# Substitutions in an antibody Fv against a DUF2922 domain-containing protein

The target, a DUF2922 domain-containing protein: MASEKFIVLQFKKNRGQIVPGEMRQASNAVSAEKIAAAMAPRVIGVAAYSVMVDEETGDMASPRLISQHGETTDIAA

The starting Fv, with its heavy chain (HC) and light chain (LC) each numbered sequentially: VH: QVQLQESGAGLVKPSETLSLTCGVAGGYIQGRSWSWIRQPPGKGLEWIGEIKSFGKTNYNPSLKSRVTISVDTSKSQFSLKLSSVTAADTAVYYCARLTRLSGRGTAFAYWGQGTLVTVSS VL: DIQMTQSPSILSASVGDRVTITCRASQSISNRLAWYQQKPGKAPTLVIYDASSLESGVPSRFSGTESGTEFTLTISSLQPDDFATYYCQQSSSLPYTFGQGTKLEIK

Structure prediction before any mutation:
């Protein structure tokens, strides 16, 4: 039902607030960290997380921060 | 809370590609699964397919070679393309979201209002 | 593909009647069965999920049961708002499939 996934989430500024933007999947925590680091110069903020994904609905929960760069905000499912 | 709205051309010529977009309000689009479902006039419902987190798609085998479902996160939209249409593809097309209910079961709890697409010369 | 067969295709009834609509799956689907109501020109709305669980906001006169691969939707005392077409839908395996529908008409 739910499975652990590793994501890289970039952040953008919208009307002065930092909000989530594009998200990618990584194969593991190390890959997620490397992808986030590579993106960091091109974005306002980026973070790598592990999350639990409902395999049927796609809903994400229980984010755990792996790394972050720049301006980010806390995320919720 | 999630609100869905279909848009696109209501008339498509035979052999061309049907193209529809569903606007998604009230939630983050990329971390969820989105479906297209259709209903020919006076007939029942047919699930077309879905796109899940990270772009994974599942399509109804009866349509698989002709279906593409995609997401545009910048516009908070997901889309349907159905190629090589015939009169048999005339239907009301709905976008919908599969939802986990009361912690266990799933069902399509959110539907757009539907848009009729007619395939005719 | 799992075939969902509804009966009857058309059901004529009066306000106050107890009505039952049946849906049979071509193979085991556990309790992975939903019921939807659809009025002309409108999208379907969810009535029952998990075979017997009532969706929020749905009147308690609606109920669902399962026995093996046979599922029923029951309306205990039919109201004017209940005249519509009803569809069952399985979510046990892909592709998700719907029954052919049961039109509930005023007698």
């Amino acid at each position: 039902m739910a499975s652990e996934k590793f994501i890289v989430l970039q952040f953008k500024k919208n009307r002065g607030q930092i909000v989530p933007g594009e998200m990618r999947q990584a194969s593991n925590a190390v890959s997620a960290e490397k992808i986030a680091a590579a993106m960091a110069p091109r974005v306002i903020g980026v973070a790598a997380y592990s999350v639990m994904v409902d395999e049927e609905t796609g809903d994400m929960a229980s984010p755990r921060l792996i790394s972050q760069h720049g301006e980010t905000t806390d995320i919720a499912a | 809370q999630v609100q869905l709205q279909e848009s696109g051309a209501g008339l498509v010529k035979p052999s061309e590609t049907l193209s529809l977009t569903c606007g998604v309000a009230g939630g983050y689009i990329q971390g969820r699964s989105w479906s297209w479902i259709r209903q020919p006039p006076g007939k029942g419902l047919e699930w077309i397919g879905e796109i899940k987190s990270f772009g994974k798609t599942n399509y109804n085998p009866s349509l698989k070679s002709r279906v593409t479902i995609s997401v545009d996160t910048s516009k908070s939209q997901f889309s349907l393309k159905l190629s090589s249409v015939t009169a048999a593809d005339t239907a009301v097309y709905y976008c919908a979201r599969l939802t986990r209910l009361s912690g266990r079961g799933t069902a399509f709890a959110y539907w757009g209002q539907g848009t009729l697409v007619t395939v005719s010369s | 593909d799992i075939q969902m067969t509804q009966s009857p295709s058309i059901l004529s009834a009066s306000v106050g009647d107890r009505v039952t609509i049946t849906c049979r799956a071509s193979q085991s689907i556990s309790n992975r069965l939903a019921w939807y109501q659809q009025k002309p020109g409108k999208a379907p709305t969810l009535v029952i999920y998990d075979a017997s669980s009532l969706e929020s906001g749905v009147p308690s006169r609606f109920s669902g049961t399962e026995s093996g691969t046979e599922f029923t939707l029951t309306i205990s005392s039919l109201q004017p708002d209940d005249f519509a077409t009803y569809y069952c839908q399985q979510s046990s395996s892909l592709p998700y499939t719907f029954g052919q529908g049961t039109k509930l008409e005023i007698k």

All structures and binding effects described here are inferred by computation, not observed in experiments.

## Trial 1: HC G31F

HC G31F, in CDR-H1, is predicted to be highly advantageous. The glycine only grazes the target, whereas phenylalanine packs against target L9, P20, M23, M60 and I75 and shares a backbone hydrogen bond with M60. At target D59, packing by HC R32 replaces a salt bridge from HC R97. Covering the hydrophobic patch probably explains the gain, and this variant becomes the running best.

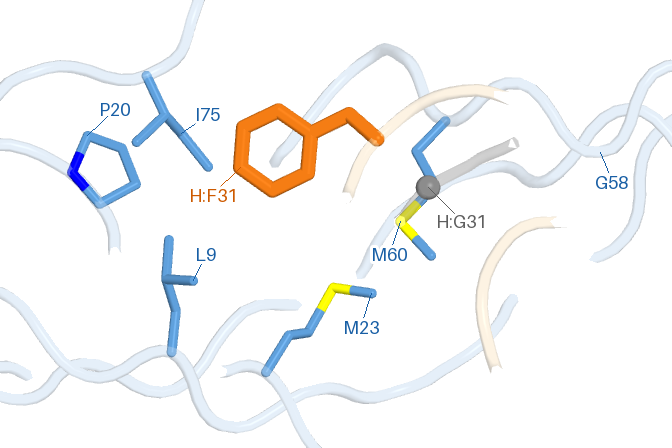
HC G31F, with the old residue in gray, the new in orange, and target residues including L9, M23 and M60 in blue. These views use one predicted model apiece and draw its polar contacts as dashes; some don't hold up in repeat predictions, and the text doesn't count them.

## Trial 2: HC R32L and LC R32Y

Combining HC R32L in CDR-H1 with LC R32Y in CDR-L1 is far inferior by the score. In the running best, HC R32 contacts target D59 and the M60 backbone, while LC R32 forms a salt bridge with target E56. The variant cannot be placed reliably, so lost charge complementarity is only a plausible explanation.

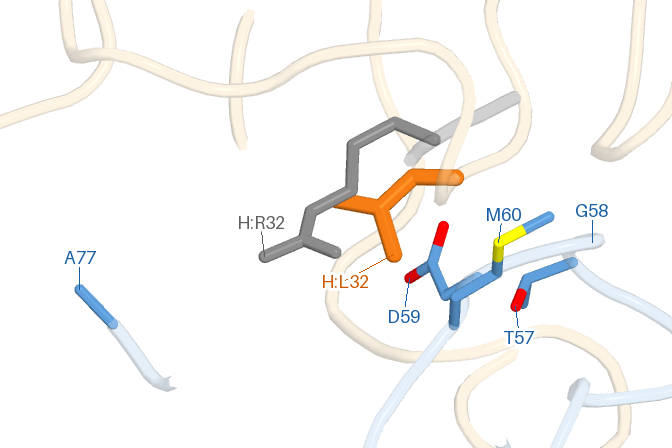
HC R32L, laid onto the earlier design's pose, near target T57, D59 and M60.

## Trial 3: HC R100M

In CDR-H3, HC R100M is predicted to be severely damaging. Arginine forms salt bridges with target D54 and E56, whereas methionine merely rests against D54. Methionine is also long and flexible, which suggests that what this acidic stretch misses is the positive charge.

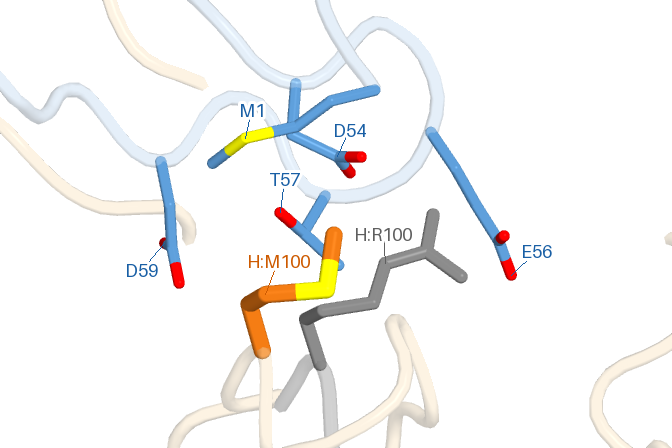
HC R100M beside target D54, E56 and T57.

## Trial 4: HC T106R and LC Y96F

The variant with HC T106R in CDR-H3 and LC Y96F in CDR-L3 is inferior by the score. Threonine hydrogen-bonds to target E56; arginine bonds to that residue's backbone instead and packs against target E56 and T57, forming no salt bridge. LC F96 loses the tyrosine's faint contact with target E56. Either substitution could be responsible.

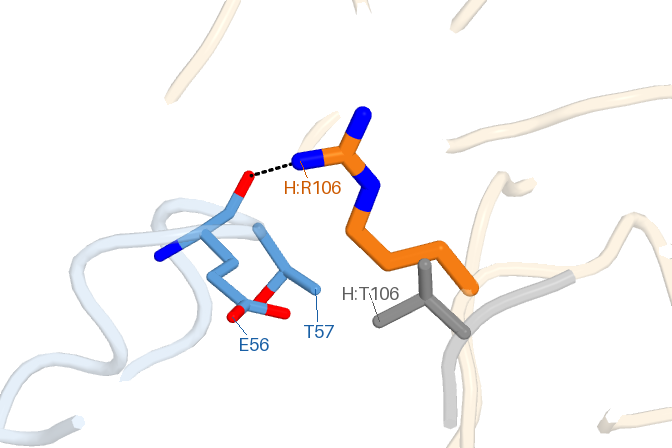
HC T106R next to target E56 and T57.

## Trial 5: HC F31G and HC S53Y

HC F31G, paired with HC S53Y in CDR-H2, is predicted to be damaging. Tyrosine trades serine's hydrogen bond to the target G58 backbone for one to target E55, and lies against target V53, G58 and M60. Glycine, however, gives up the phenylalanine's hydrophobic packing. Given trial 1, that loss probably outweighs anything tyrosine adds.

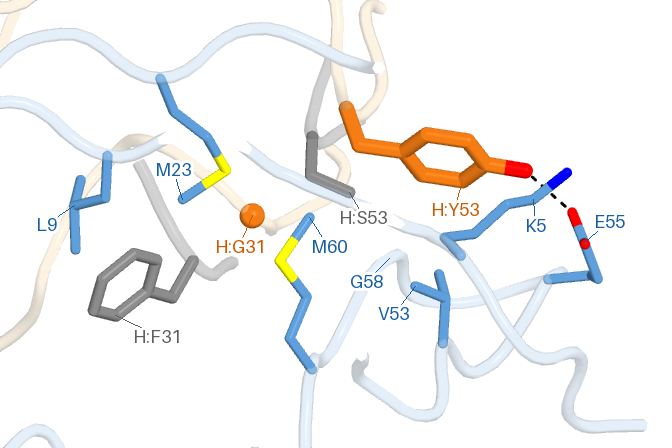
HC F31G and HC S53Y among target L9, M23, V53, E55 and M60.

## Trial 6: HC Q30V and HC K52H

By the score, HC Q30V in CDR-H1 with HC K52H in CDR-H2 is far inferior. Glutamine hydrogen-bonds to the target backbone at G21, and lysine does so at E55 and E56. Their replacements only brush the surface, and HC F31 loses its packing with target M23. The shorter side chains seem unable to supply these backbone bonds.

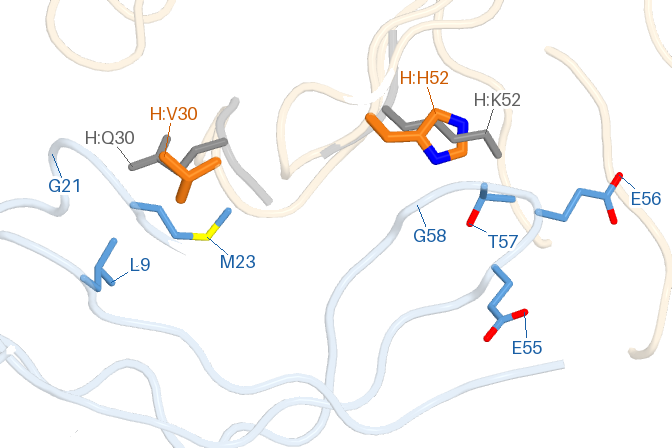
HC K52H and HC Q30V with target G21, M23, E55 and E56.

## Trial 7: HC Q30L and HC F31M

The adjacent substitutions HC Q30L and HC F31M are predicted to be damaging. Leucine exchanges the bond to the target G21 backbone for packing against target M23. Methionine keeps the backbone bond and packing with target M60 but not the ring's wider contacts. A flexible chain may cover this patch less well, although the lost glutamine could also matter.

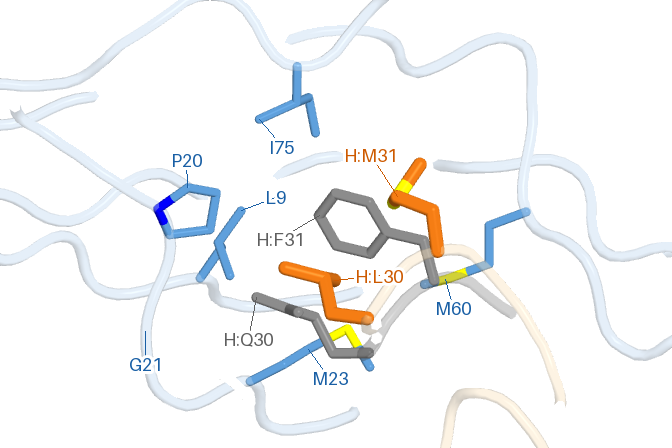
HC F31M and HC Q30L near target P20, G21, M23 and M60.

## Trial 8: HC R100L and LC R32L

Together, HC R100L and LC R32L are far inferior by the score. The arginines form salt bridges with target E56, and HC R100 also with target D54, which leucine cannot do. No dependable bound structure emerges, but the result is consistent with the need for charge suggested by trial 3.

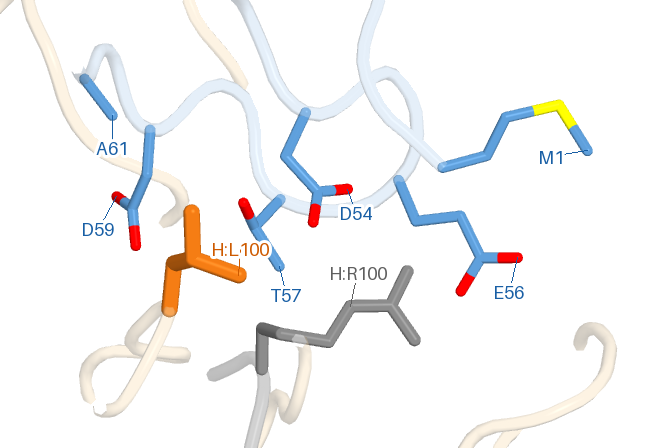
HC R100L with target D54, E56, T57 and D59.

## Trial 9: HC F54L and HC T106L

HC F54L in CDR-H2 with HC T106L in CDR-H3 is superior by the score. HC L54 keeps the phenylalanine's contacts with target Q25 and M60 but drops I7 and M23. HC L106 sits against target E56 without threonine's hydrogen bond. Elsewhere, target D59 gains a bond from the HC S33 backbone and a salt bridge from HC R97. The leucines' own contacts do not explain the gain, which may be indirect. Both join the running best.

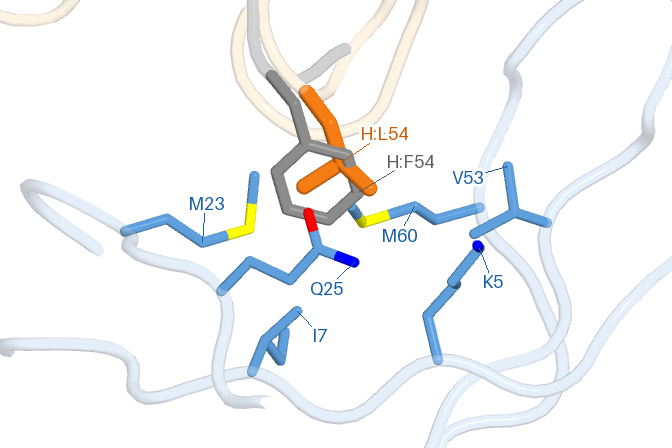
HC F54L beside target I7, M23, Q25 and M60.

## Trial 10: HC F31N and HC L98W

Introducing HC F31N along with HC L98W in CDR-H3 is predicted to be very damaging. The binding geometry is too uncertain to assign new contacts. Polar asparagine probably suits the phenylalanine's hydrophobic patch poorly, and bulky tryptophan may not fit where leucine lightly touches target T57 and D59.

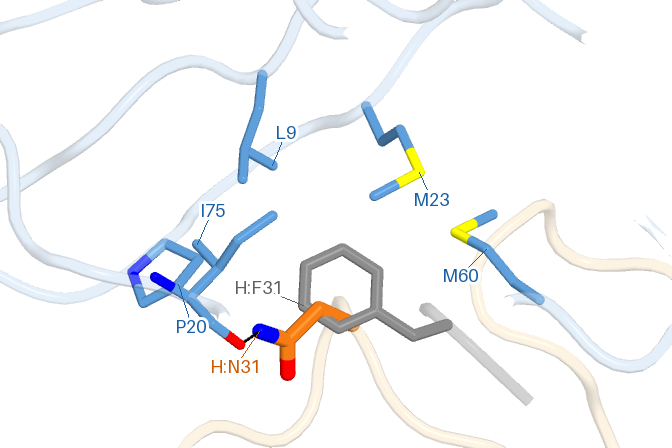
HC F31N with target L9, P20, M23, M60 and I75.

## Trial 11: HC R100I

On its own, HC R100I is far inferior by the score. Isoleucine packs against target D54 and T57, but the salt bridges to D54 and E56 disappear, as do bonds from HC S33 and HC K52 to the target backbone at G58 and E55. As with methionine, nonpolar contact appears to be a poor replacement for charge pairing.

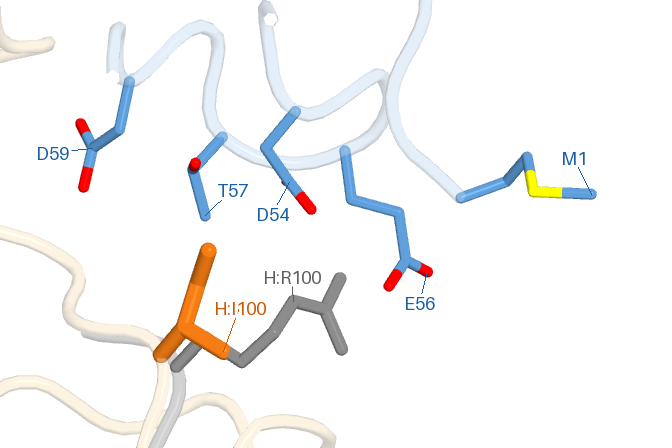
HC R100I near target D54, E56 and T57.

## Trial 12: HC L54I and HC R97Y

HC L54I plus HC R97Y, in CDR-H3, is predicted to be damaging. Isoleucine meets target Q25 and M60 just as leucine does. Tyrosine replaces the salt bridge to target D59 with a hydrogen bond and packing. The lost charge may contribute, but HC F31, S33 and K52 also shed contacts, so the cause remains open.

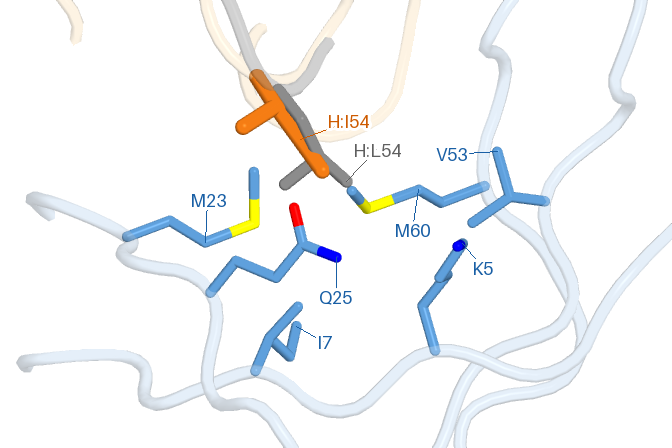
HC L54I alongside target M23, Q25 and M60.

## Trial 13: HC Q30Y

The single substitution HC Q30Y is predicted to be strongly damaging. Glutamine hydrogen-bonds to the target backbone at P20 and G21. Tyrosine instead leans on target P20 and I75 and bonds to the A76 backbone, while HC F31 shifts from target L9 and P20 to I7 and P63. The larger ring seems to reposition CDR-H1 without making up for glutamine's bonds.

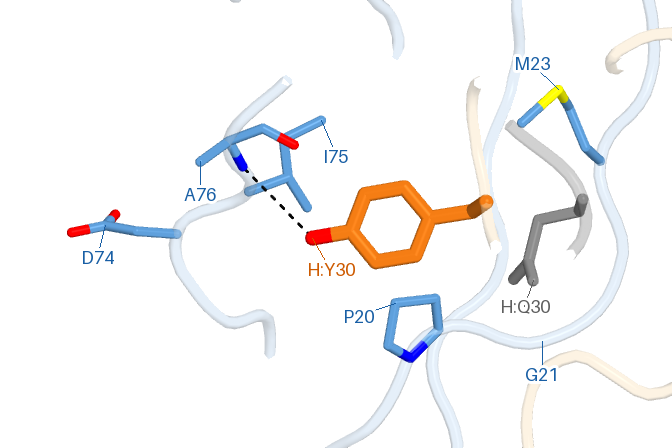
HC Q30Y among target P20, G21, I75 and A76.

## Trial 14: HC R32H and HC S53P

With HC R32H and HC S53P, the design is superior by the score. Histidine retains little of arginine's contact with target D59, which gains a hydrogen bond from HC S33. Proline gives up serine's bond to the target G58 backbone and packs against target G58 and M60. It may stiffen CDR-H2 in a useful shape, though neither substitution is tested alone. The pair is carried into the running best.

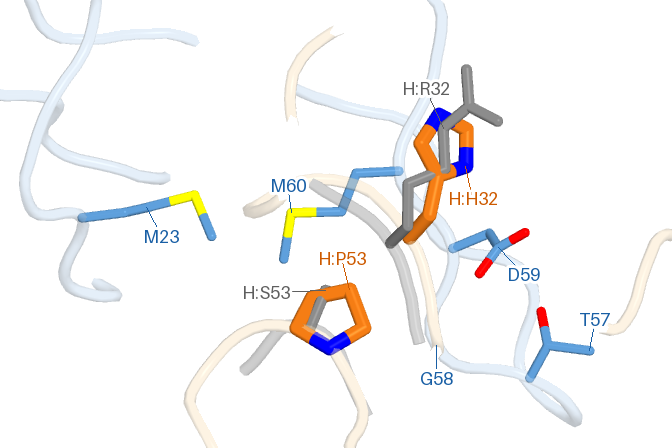
HC S53P and HC R32H beside target G58, D59 and M60.

## Trial 15: HC P53G and HC L106I

Pairing HC P53G with HC L106I is predicted to be severely damaging. Beforehand, proline contacts target G58 and M60, and leucine contacts target E56 and T57; afterwards, no trustworthy complex is obtained. Glycine's flexibility or isoleucine's branching near the backbone could disturb the loops, but there are no contacts to confirm either idea.

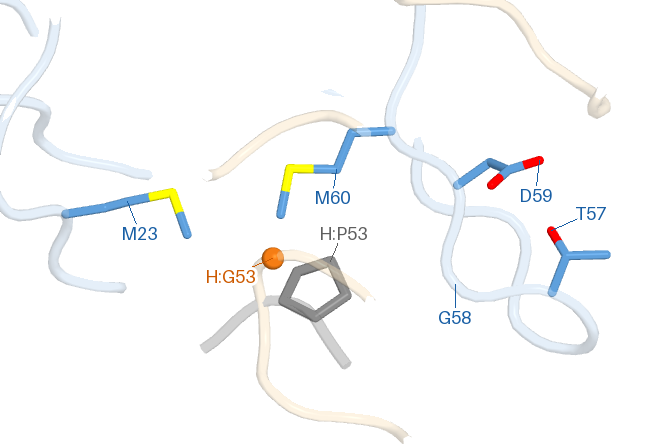
HC P53G with target G58, D59 and M60.

## Trial 16: HC Y28R and HC R100G

HC Y28R in CDR-H1, combined with HC R100G, is far inferior by the score. HC R28 keeps tyrosine's contact with target I75 and bonds to its backbone, but leaves target P20. HC G100 offers a backbone bond to target D59 in place of arginine's salt bridges, and HC Q30 loses its hydrogen bonds. Trials 3 and 11 suggest that removing HC R100 could be enough to explain this.

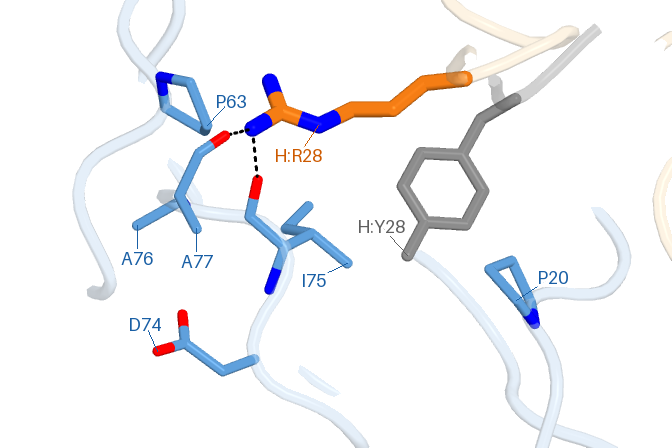
HC Y28R near target P20, I75 and A76.

## Trial 17: HC S33R and HC R100N

The combination of HC S33R in CDR-H1 and HC R100N is predicted to be highly damaging. HC R33 loses serine's side-chain bond to target D59 and reaches the target backbone at E56 and T57. Asparagine hydrogen-bonds to target D54 but cannot form salt bridges, and HC K52 loses contacts too. An arginine added elsewhere apparently does not stand in for HC R100.

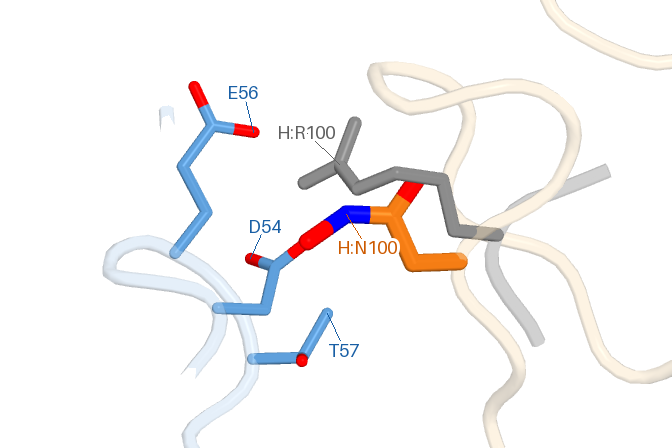
HC R100N next to target D54, E56 and T57.

## The overall best design

The variant from trial 14 is best overall and far superior to the start by the score. It carries HC G31F, R32H, S53P, F54L and T106L, with the LC unchanged.

Its sequence: VH: QVQLQESGAGLVKPSETLSLTCGVAGGYIQFHSWSWIRQPPGKGLEWIGEIKPLGKTNYNPSLKSRVTISVDTSKSQFSLKLSSVTAADTAVYYCARLTRLSGRGLAFAYWGQGTLVTVSS VL: DIQMTQSPSILSASVGDRVTITCRASQSISNRLAWYQQKPGKAPTLVIYDASSLESGVPSRFSGTESGTEFTLTISSLQPDDFATYYCQQSSSLPYTFGQGTKLEIK

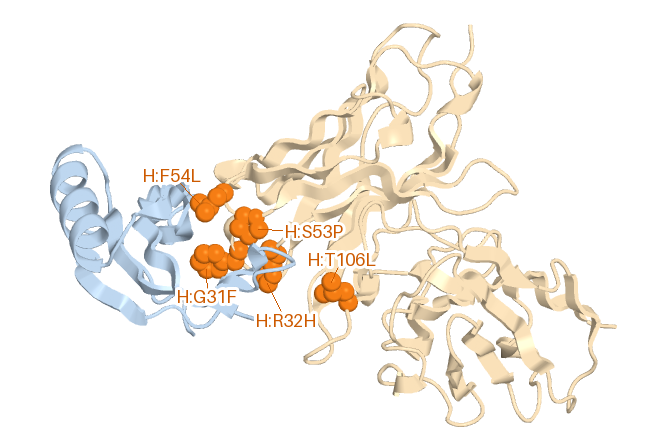
The final complex, with the target in pale blue, the binder in pale orange and side chains that differ from the start as orange spheres.

## What this target wants from a binder

The predictions favor an aromatic side chain on the target's hydrophobic patch and positive charge at its acidic stretch. In the confidently modelled final interface, HC F31 covers target I7, M23, M60 and I75, while HC R100 pairs with target D54 and E56. LC R32 also pairs with target E56, although its contribution is never isolated.

Around these anchors, the predictions favor long polar side chains that reach the target backbone, namely HC Q30 and, less certainly, HC K52, with small HC S33 bonding to target D59. HC Y28, P53, L54 and L106 supply packing, but their support comes only from paired substitutions.

The clearest things to avoid are an uncharged residue at HC 100, glycine at HC 31 and tyrosine at HC 30. Added arginines and new packing do not rescue predicted binding in variants that give up the anchors.